A minibinder against fatty acid binding protein 4

The starting design was an 87-residue minibinder that laid its first and third helices against fatty acid binding protein 4, covering a helical stretch and a neighbouring loop. Every structure here was computed, and every effect on binding comes from a calculated assessment of the interface rather than an experiment.

Target sequence: MCDHFVGTWKLLSSENFEDYMKELGVGFATRKMAGVAKPNVTISINGDVITIKTESTFKNTEVSFKLGEEFDETTADDRKTKNVITLDNGVLVQVQKWDGKETIIRRKVVDGNLVVECTMNNVSCKRTYEKA

Starting binder sequence: SEAEKLSEKIEELKRQFKKVLREPREDMYEYYEKNYGFEDGHHHGHGHHHKEKHFTEREYEREMREMKRIFMKRLRKLERLLREAEQ

On the binder's first helix, Lys9, Glu12, Leu13 and Gln16 gathered around target Thr57, Phe17 and Val20 met target Met33, and Asp27 formed a salt bridge with target Lys32. On the third helix, Met67 and Ile70 covered target Ala29, while Arg74 hydrogen bonded to the target loop. Binder Met28, Tyr31 and Glu63 lay against target Phe28.

The first variant, Met67Ala with Ile70Met, ranked worse than the start. Ala67 still touched target Ala29 but no longer reached Lys32, and Met70 gave up target Met33. Thinner nonpolar packing from the third helix was a plausible cause.

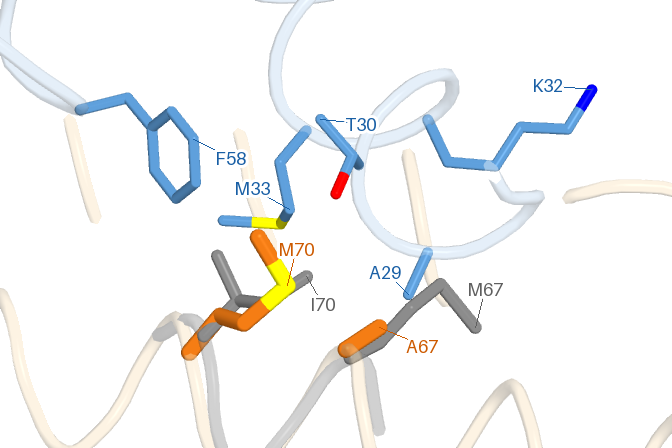
Ile70Met and Met67Ala by target Ala29, Lys32 and Met33, with old side chains gray, new ones orange and target residues blue. Dashes in these pictures mark polar contacts in a single prediction; the text counts only contacts that most of the models share.

Pairing Asp27Glu with Ile70Met gave a design predicted to bind far more weakly. Glu27 did not hold the salt bridge to target Lys32, while Met70 kept all of isoleucine's partners. A flexible methionine may have fitted less snugly than the branched isoleucine, but neither change was tested alone.

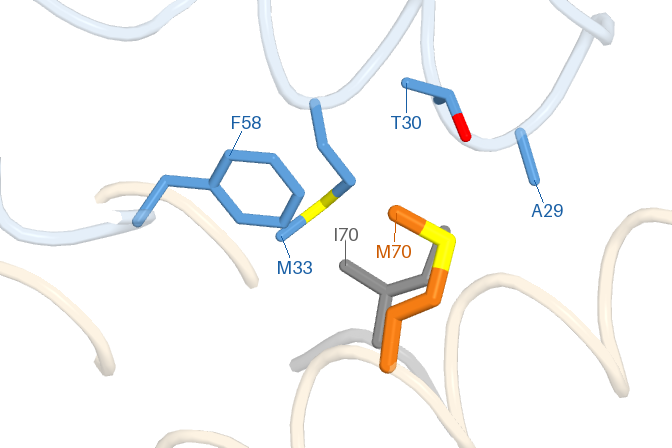
Ile70Met among target Ala29, Thr30, Met33 and Phe58.

Asp27Arg with Phe71Leu ranked far worse. Arg27 lost the salt bridge, as one would expect of a positive side chain facing target Lys32. On the third helix, Phe71 had only grazed target Met33, and leucine made no lasting contact. Charge reversal or altered packing within the binder could have been responsible.

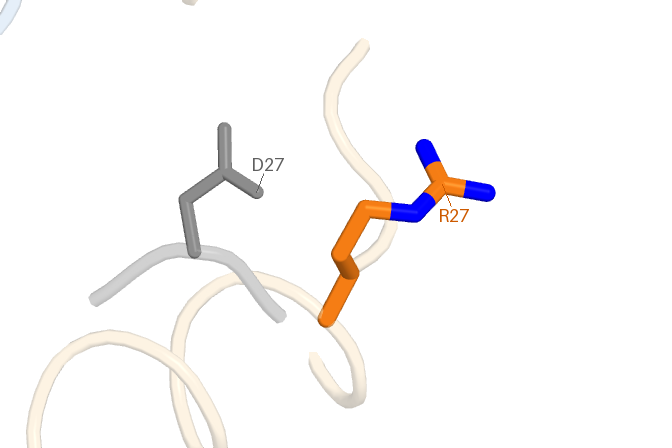
Asp27Arg, with the old binder laid onto the new pose and no target residue near enough to draw.

The combination of Gln16Asn, Val20Ala, His43Lys and Leu78Tyr was predicted to bind more tightly. Where Leu78 had offered the target nothing steady, tyrosine reached from the third helix to pack against Thr57 and hydrogen bond to the Ser56 backbone. Asn16 kept the hydrogen bond to target Thr57 and the packing against Val36, but lost the bond to the Val36 backbone. Ala20 retained target Lys32 and Val36 while letting go of Met33, which binder Met67 picked up. Lys43, in a loop, stayed off the target. The tyrosine was an attractive explanation, though it was not isolated. All four changes were carried forward in the running best.

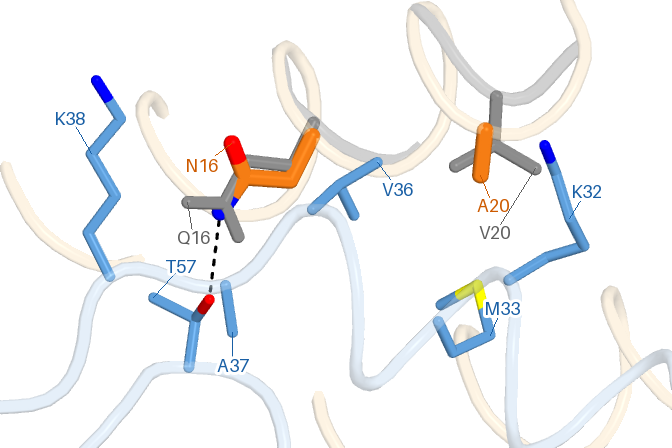
Gln16Asn and Val20Ala near target Lys32, Met33, Val36 and Thr57.

With Leu13Gln, Tyr31Trp, Glu63Trp and Arg74Thr, the design was far less likely to bind, by the model, and had no reliable placement. In the running best, Leu13 touched target Thr57, Glu63 bonded to the target Ala29 backbone, and the loop residue Tyr31 no longer had a steady partner. Arg74 bonded to target Asn60 and the backbone of Ser56 and Thr57, a network that threonine was probably too short to reproduce.

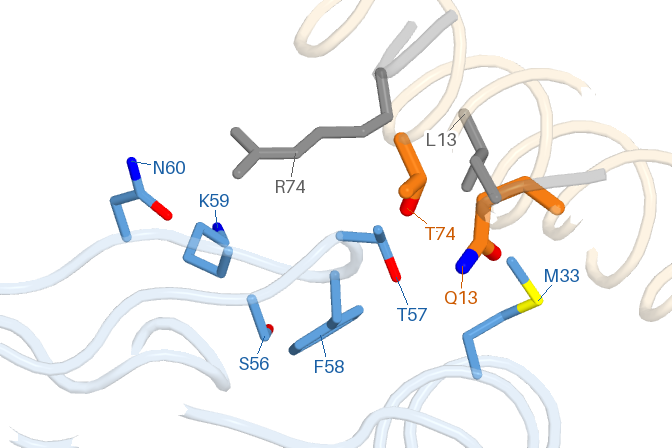
Arg74Thr and Leu13Gln laid onto the earlier pose, by target Met33 and Ser56 through Asn60.

Pro24Gln with Tyr78Ser was predicted to be strongly deleterious. On the first helix, Gln24 lay against target Phe28 as proline had, but Ser78 lost tyrosine's hold on target Ser56 and Thr57. That supported a role for the large aromatic side chain, although a polar glutamine beside the target's phenyl ring may also have cost something.

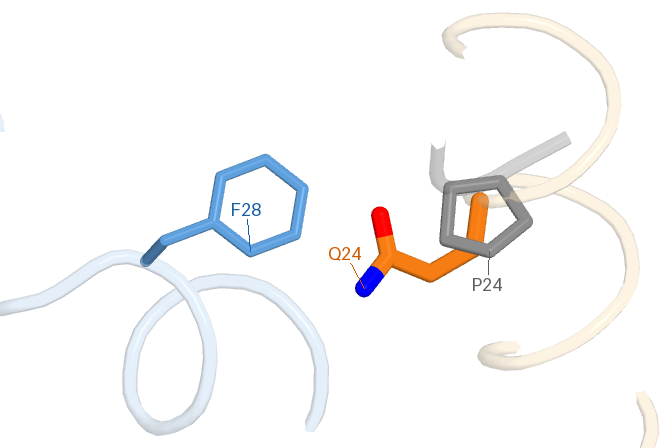
Pro24Gln beside target Phe28.

Glu12Leu, Lys19Val, Ala20Trp and Pro24Leu, all on the first helix, together ranked far worse. The model could not settle on a bound arrangement. The original residues had spanned the site, with Glu12 at target Thr57, Lys19 at target Val36 and Pro24 at target Phe28. Ala20 sat close against target Lys32 and Val36, where there may have been too little room for tryptophan.

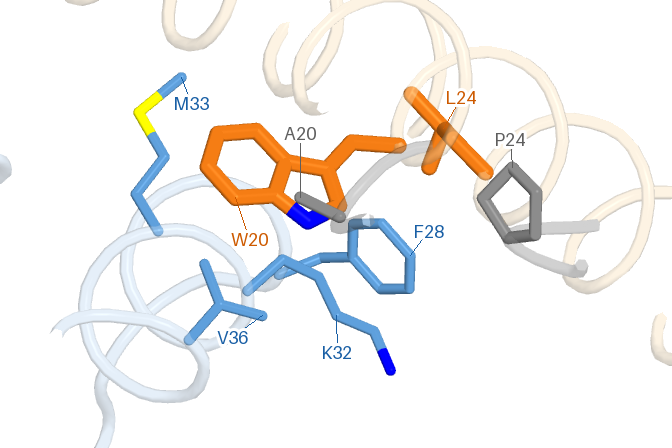
Ala20Trp and Pro24Leu with target Phe28, Lys32, Met33 and Val36.

A variant carrying Glu12Asp, Phe17Met, Met28Gln and Phe71Val was predicted to bind much more weakly. Its position was too uncertain for new contacts to be read. The changes shortened the side chain at target Thr57, removed aromatic rings near target Met33 and offered target Phe28 an amide, so a loss of hydrophobic packing was a reasonable guess.

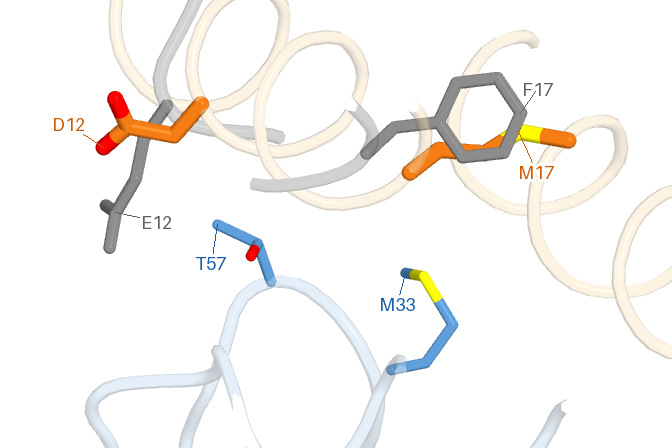
Glu12Asp and Phe17Met with target Thr57 and Met33.

Leu13Gln, Lys19Ser, Tyr31Trp and Ile70Trp ranked worse as a set, and the binder shifted on the target. Trp70 left target Ala29 and reached Val36 and Thr57, Trp31 found target Gly25 through Gly27, and new salt bridges appeared. Meanwhile Gln13 and Ser19 fell out of contact, Asn16 lost its bond to target Thr57, and Phe17 left target Met33. The new interactions apparently did not repay the loss of the old ones.

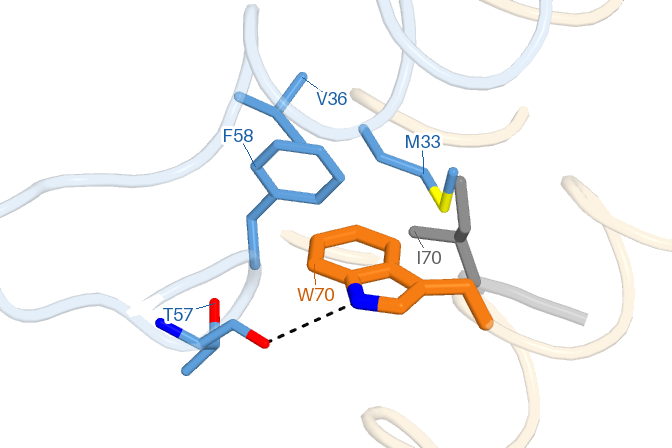
Ile70Trp by target Met33, Val36, Thr57 and Phe58, with the old binder laid onto the new pose.

Asn16Asp with Asp27Glu was predicted to be roughly neutral and was not kept. Aspartate, nearly the same shape as asparagine, preserved the packing against target Val36 and the bond to Thr57. Glu27 held the salt bridge to target Lys32 this time, but also came near the like charge of target Glu18.

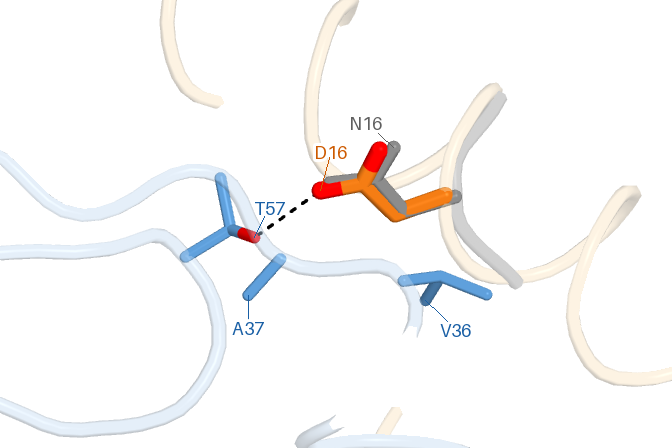
Asn16Asp next to target Val36, Ala37 and Thr57.

Met28Gln and Ile70Glu left the design far less likely to bind, by the model, with no dependable pose. Met28 had rested against target Phe28, and Ile70 against target Ala29, Met33 and Phe58. Burying a carboxylate among such nonpolar groups is costly, and probably contributed.

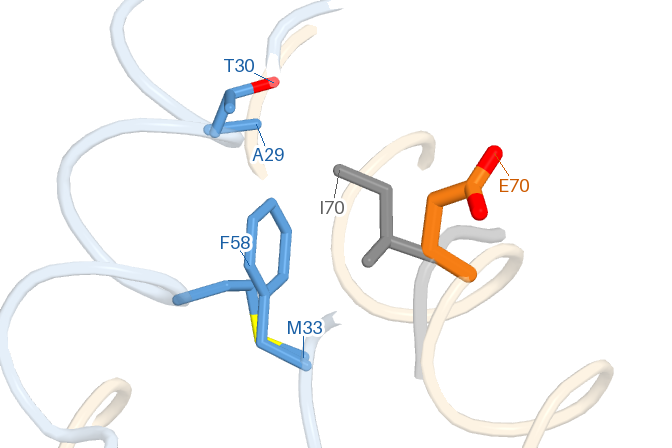
Ile70Glu facing target Ala29, Thr30, Met33 and Phe58.

The variant with Asn16Tyr and Tyr31Glu ranked far worse. Tyr16 spread across target Val36, Ala37, Thr57 and Phe58, and Glu31 gained a salt bridge with target Arg31. However, position 16 lost its hydrogen bond to target Thr57, Ile70 lost target Phe58, and Tyr78 lost its bond to target Ser56. The bulky ring may have disturbed the third helix's fit against the target loop.

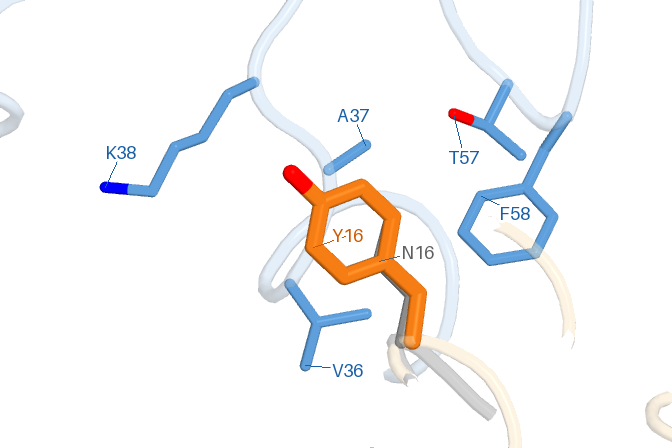
Asn16Tyr amid target Val36, Ala37, Thr57 and Phe58.

Taken together, Lys19Tyr, Met28Gln, Tyr31Phe and Glu63Thr were predicted to be highly deleterious. Tyr19 still met target Val36, Gln28 still met target Phe28, and Phe31 had no steady partner. Thr63 packed against target Phe28 and Ala29 without glutamate's hydrogen bond, and binder Ile70 slipped off Ala29. These modest differences did not fully explain so large a drop.

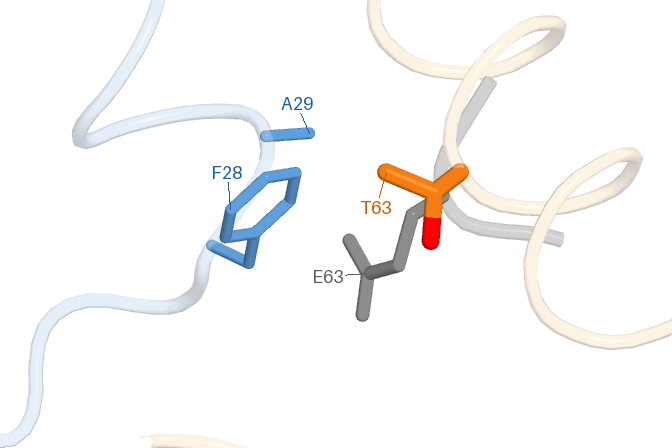
Glu63Thr beside target Phe28 and Ala29.

For Asn16Ala, Glu63Arg, Glu66Arg and Tyr78Ala, the prediction was much weaker binding. No trustworthy complex emerged. The alanines removed side chains that had bonded to target Thr57 and Ser56, while the arginines replaced acidic neighbours of target Ala29, on a helix that already carried positive charge. Either effect could have mattered.

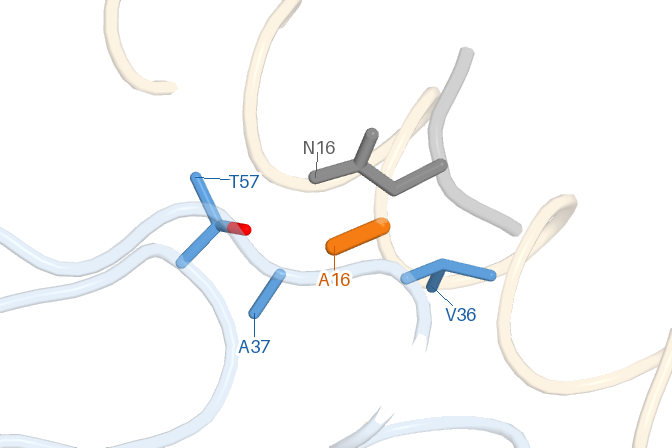
Asn16Ala laid onto the earlier pose, near target Val36, Ala37 and Thr57.

Phe17His with Arg74His ranked far worse. His17 only brushed target Met33, where phenylalanine had packed. His74 bonded to the backbone of target Thr57 and Phe58 but no longer reached Ser56, Lys59 or Asn60. Histidine seemed to lack the nonpolar surface of the one residue and the reach of the other.

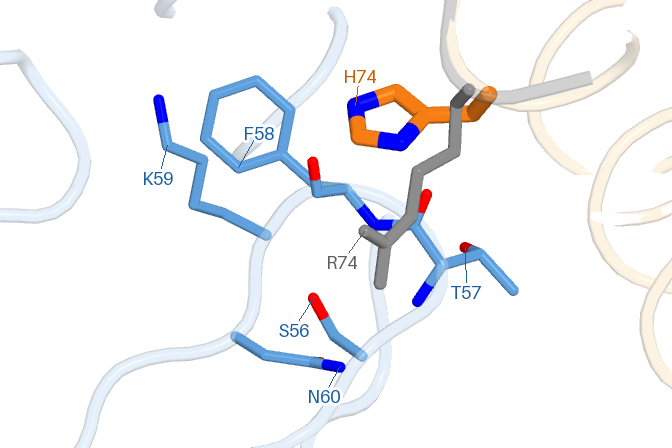
Arg74His along target Ser56 through Asn60.

Introducing Phe17Arg and Ala20Asn made binding far less likely, by the model, and the binder could not be placed with confidence. Phe17 and Ala20 had covered target Met33 and Val36, and charged or polar replacements presumably suited that greasy surface poorly.

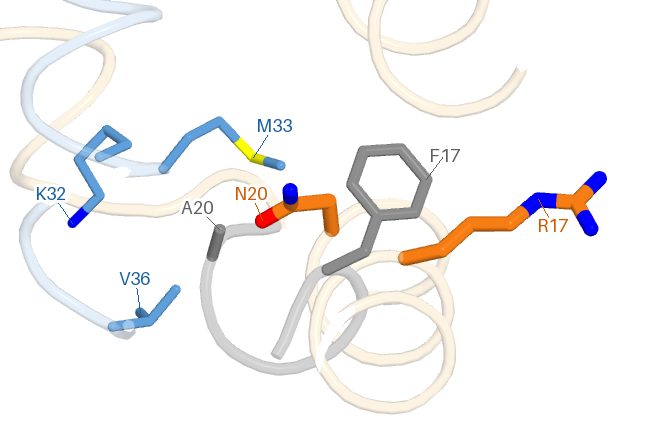
Ala20Asn and Phe17Arg laid onto the earlier pose, by target Lys32, Met33 and Val36.

Asp27Met with Glu63His ranked about the same, leaving the running best unchanged. Both new residues kept contact with target Phe28, but the salt bridge to target Lys32 and the bond to the Ala29 backbone were gone. Those polar interactions therefore looked replaceable, perhaps because packing around the phenyl ring compensated.

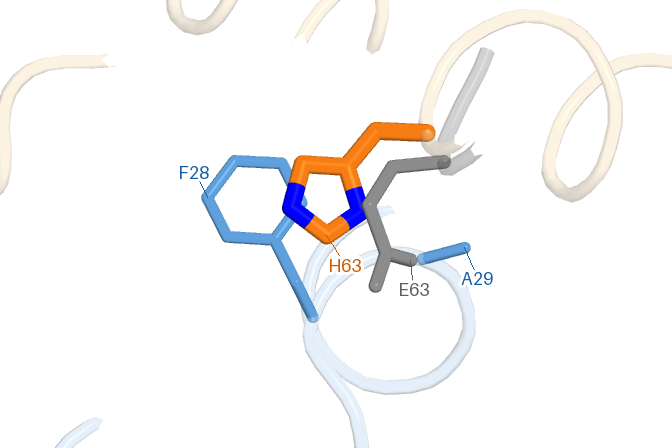
Glu63His with target Phe28 and Ala29.

The variant combining Pro24Met and Asp27Glu was predicted to bind more tightly and became the running best. Met24 took over proline's contact with target Phe28. Glu27 kept both that ring and the salt bridge to target Lys32, despite the nearby target Glu18. Since Asp27Glu had appeared in a neutral pair, methionine was the likelier contributor, possibly through closer packing or a more regular helix, but no variant isolated it.

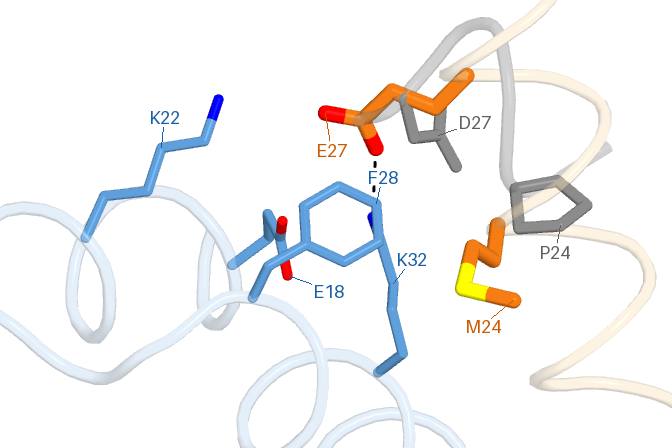
Asp27Glu and Pro24Met near target Glu18, Lys22, Phe28 and Lys32.

Ala20Asp with Met67Glu was predicted to be severely deleterious, and yielded no convincing pose. In the running best, both original residues touched target Lys32 and Met33, with Ala20 also against Val36 and Met67 against Ala29. The target's lysine might seem to invite acids, but the cost of burying them probably outweighed any attraction.

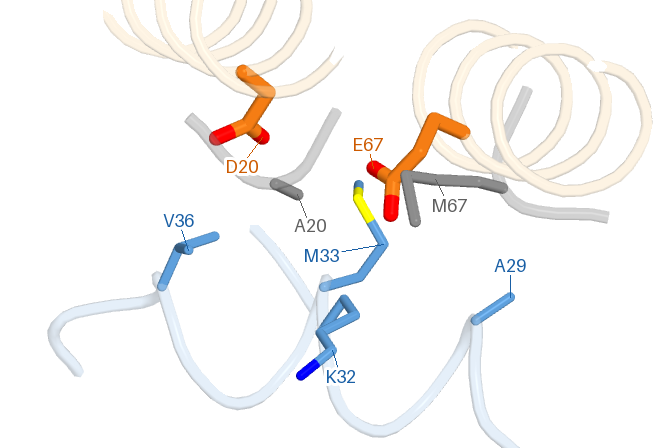
Met67Glu and Ala20Asp laid onto the earlier pose, by target Ala29, Lys32, Met33 and Val36.

The best design overall carried Gln16Asn, Val20Ala, Pro24Met, Asp27Glu, His43Lys and Leu78Tyr. It ranked far better than the start, and its interface was modelled with confidence.

Final binder sequence: SEAEKLSEKIEELKRNFKKALREMREEMYEYYEKNYGFEDGHKHGHGHHHKEKHFTEREYEREMREMKRIFMKRLRKYERLLREAEQ

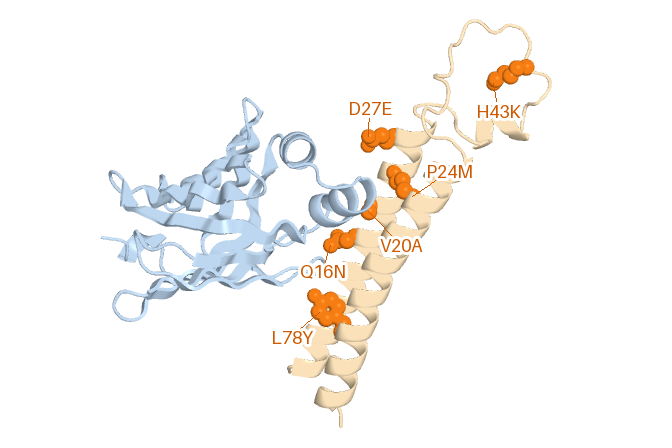
The final complex, with the target pale blue, the binder pale orange and side chains that differ from the start as orange spheres.

Against this target, the predictions favored a nonpolar cover for the helical stretch: binder Met24 and Met28 on target Phe28, and binder Phe17, Ala20, Met67 and Ile70 over target Ala29, Met33 and Val36. At the target loop around Thr57, they favored a compact hydrogen bonding residue at binder position 16, either asparagine or aspartate, the long reach of Arg74, and an aromatic Tyr78, which in the final model kept its packing though not its hydrogen bond. An acid at binder position 27 suited target Lys32, although methionine there was tolerated alongside histidine at 63.

Because changes always came in groups, these preferences remain inferences. The predictions went against designs that put charge at binder positions 17, 20, 67 or 70, bulky rings at 16, 20 or 70, glutamine at 28, or shorter side chains at 74 and 78, and they favored keeping the existing fit over trading it for new contacts at the rim.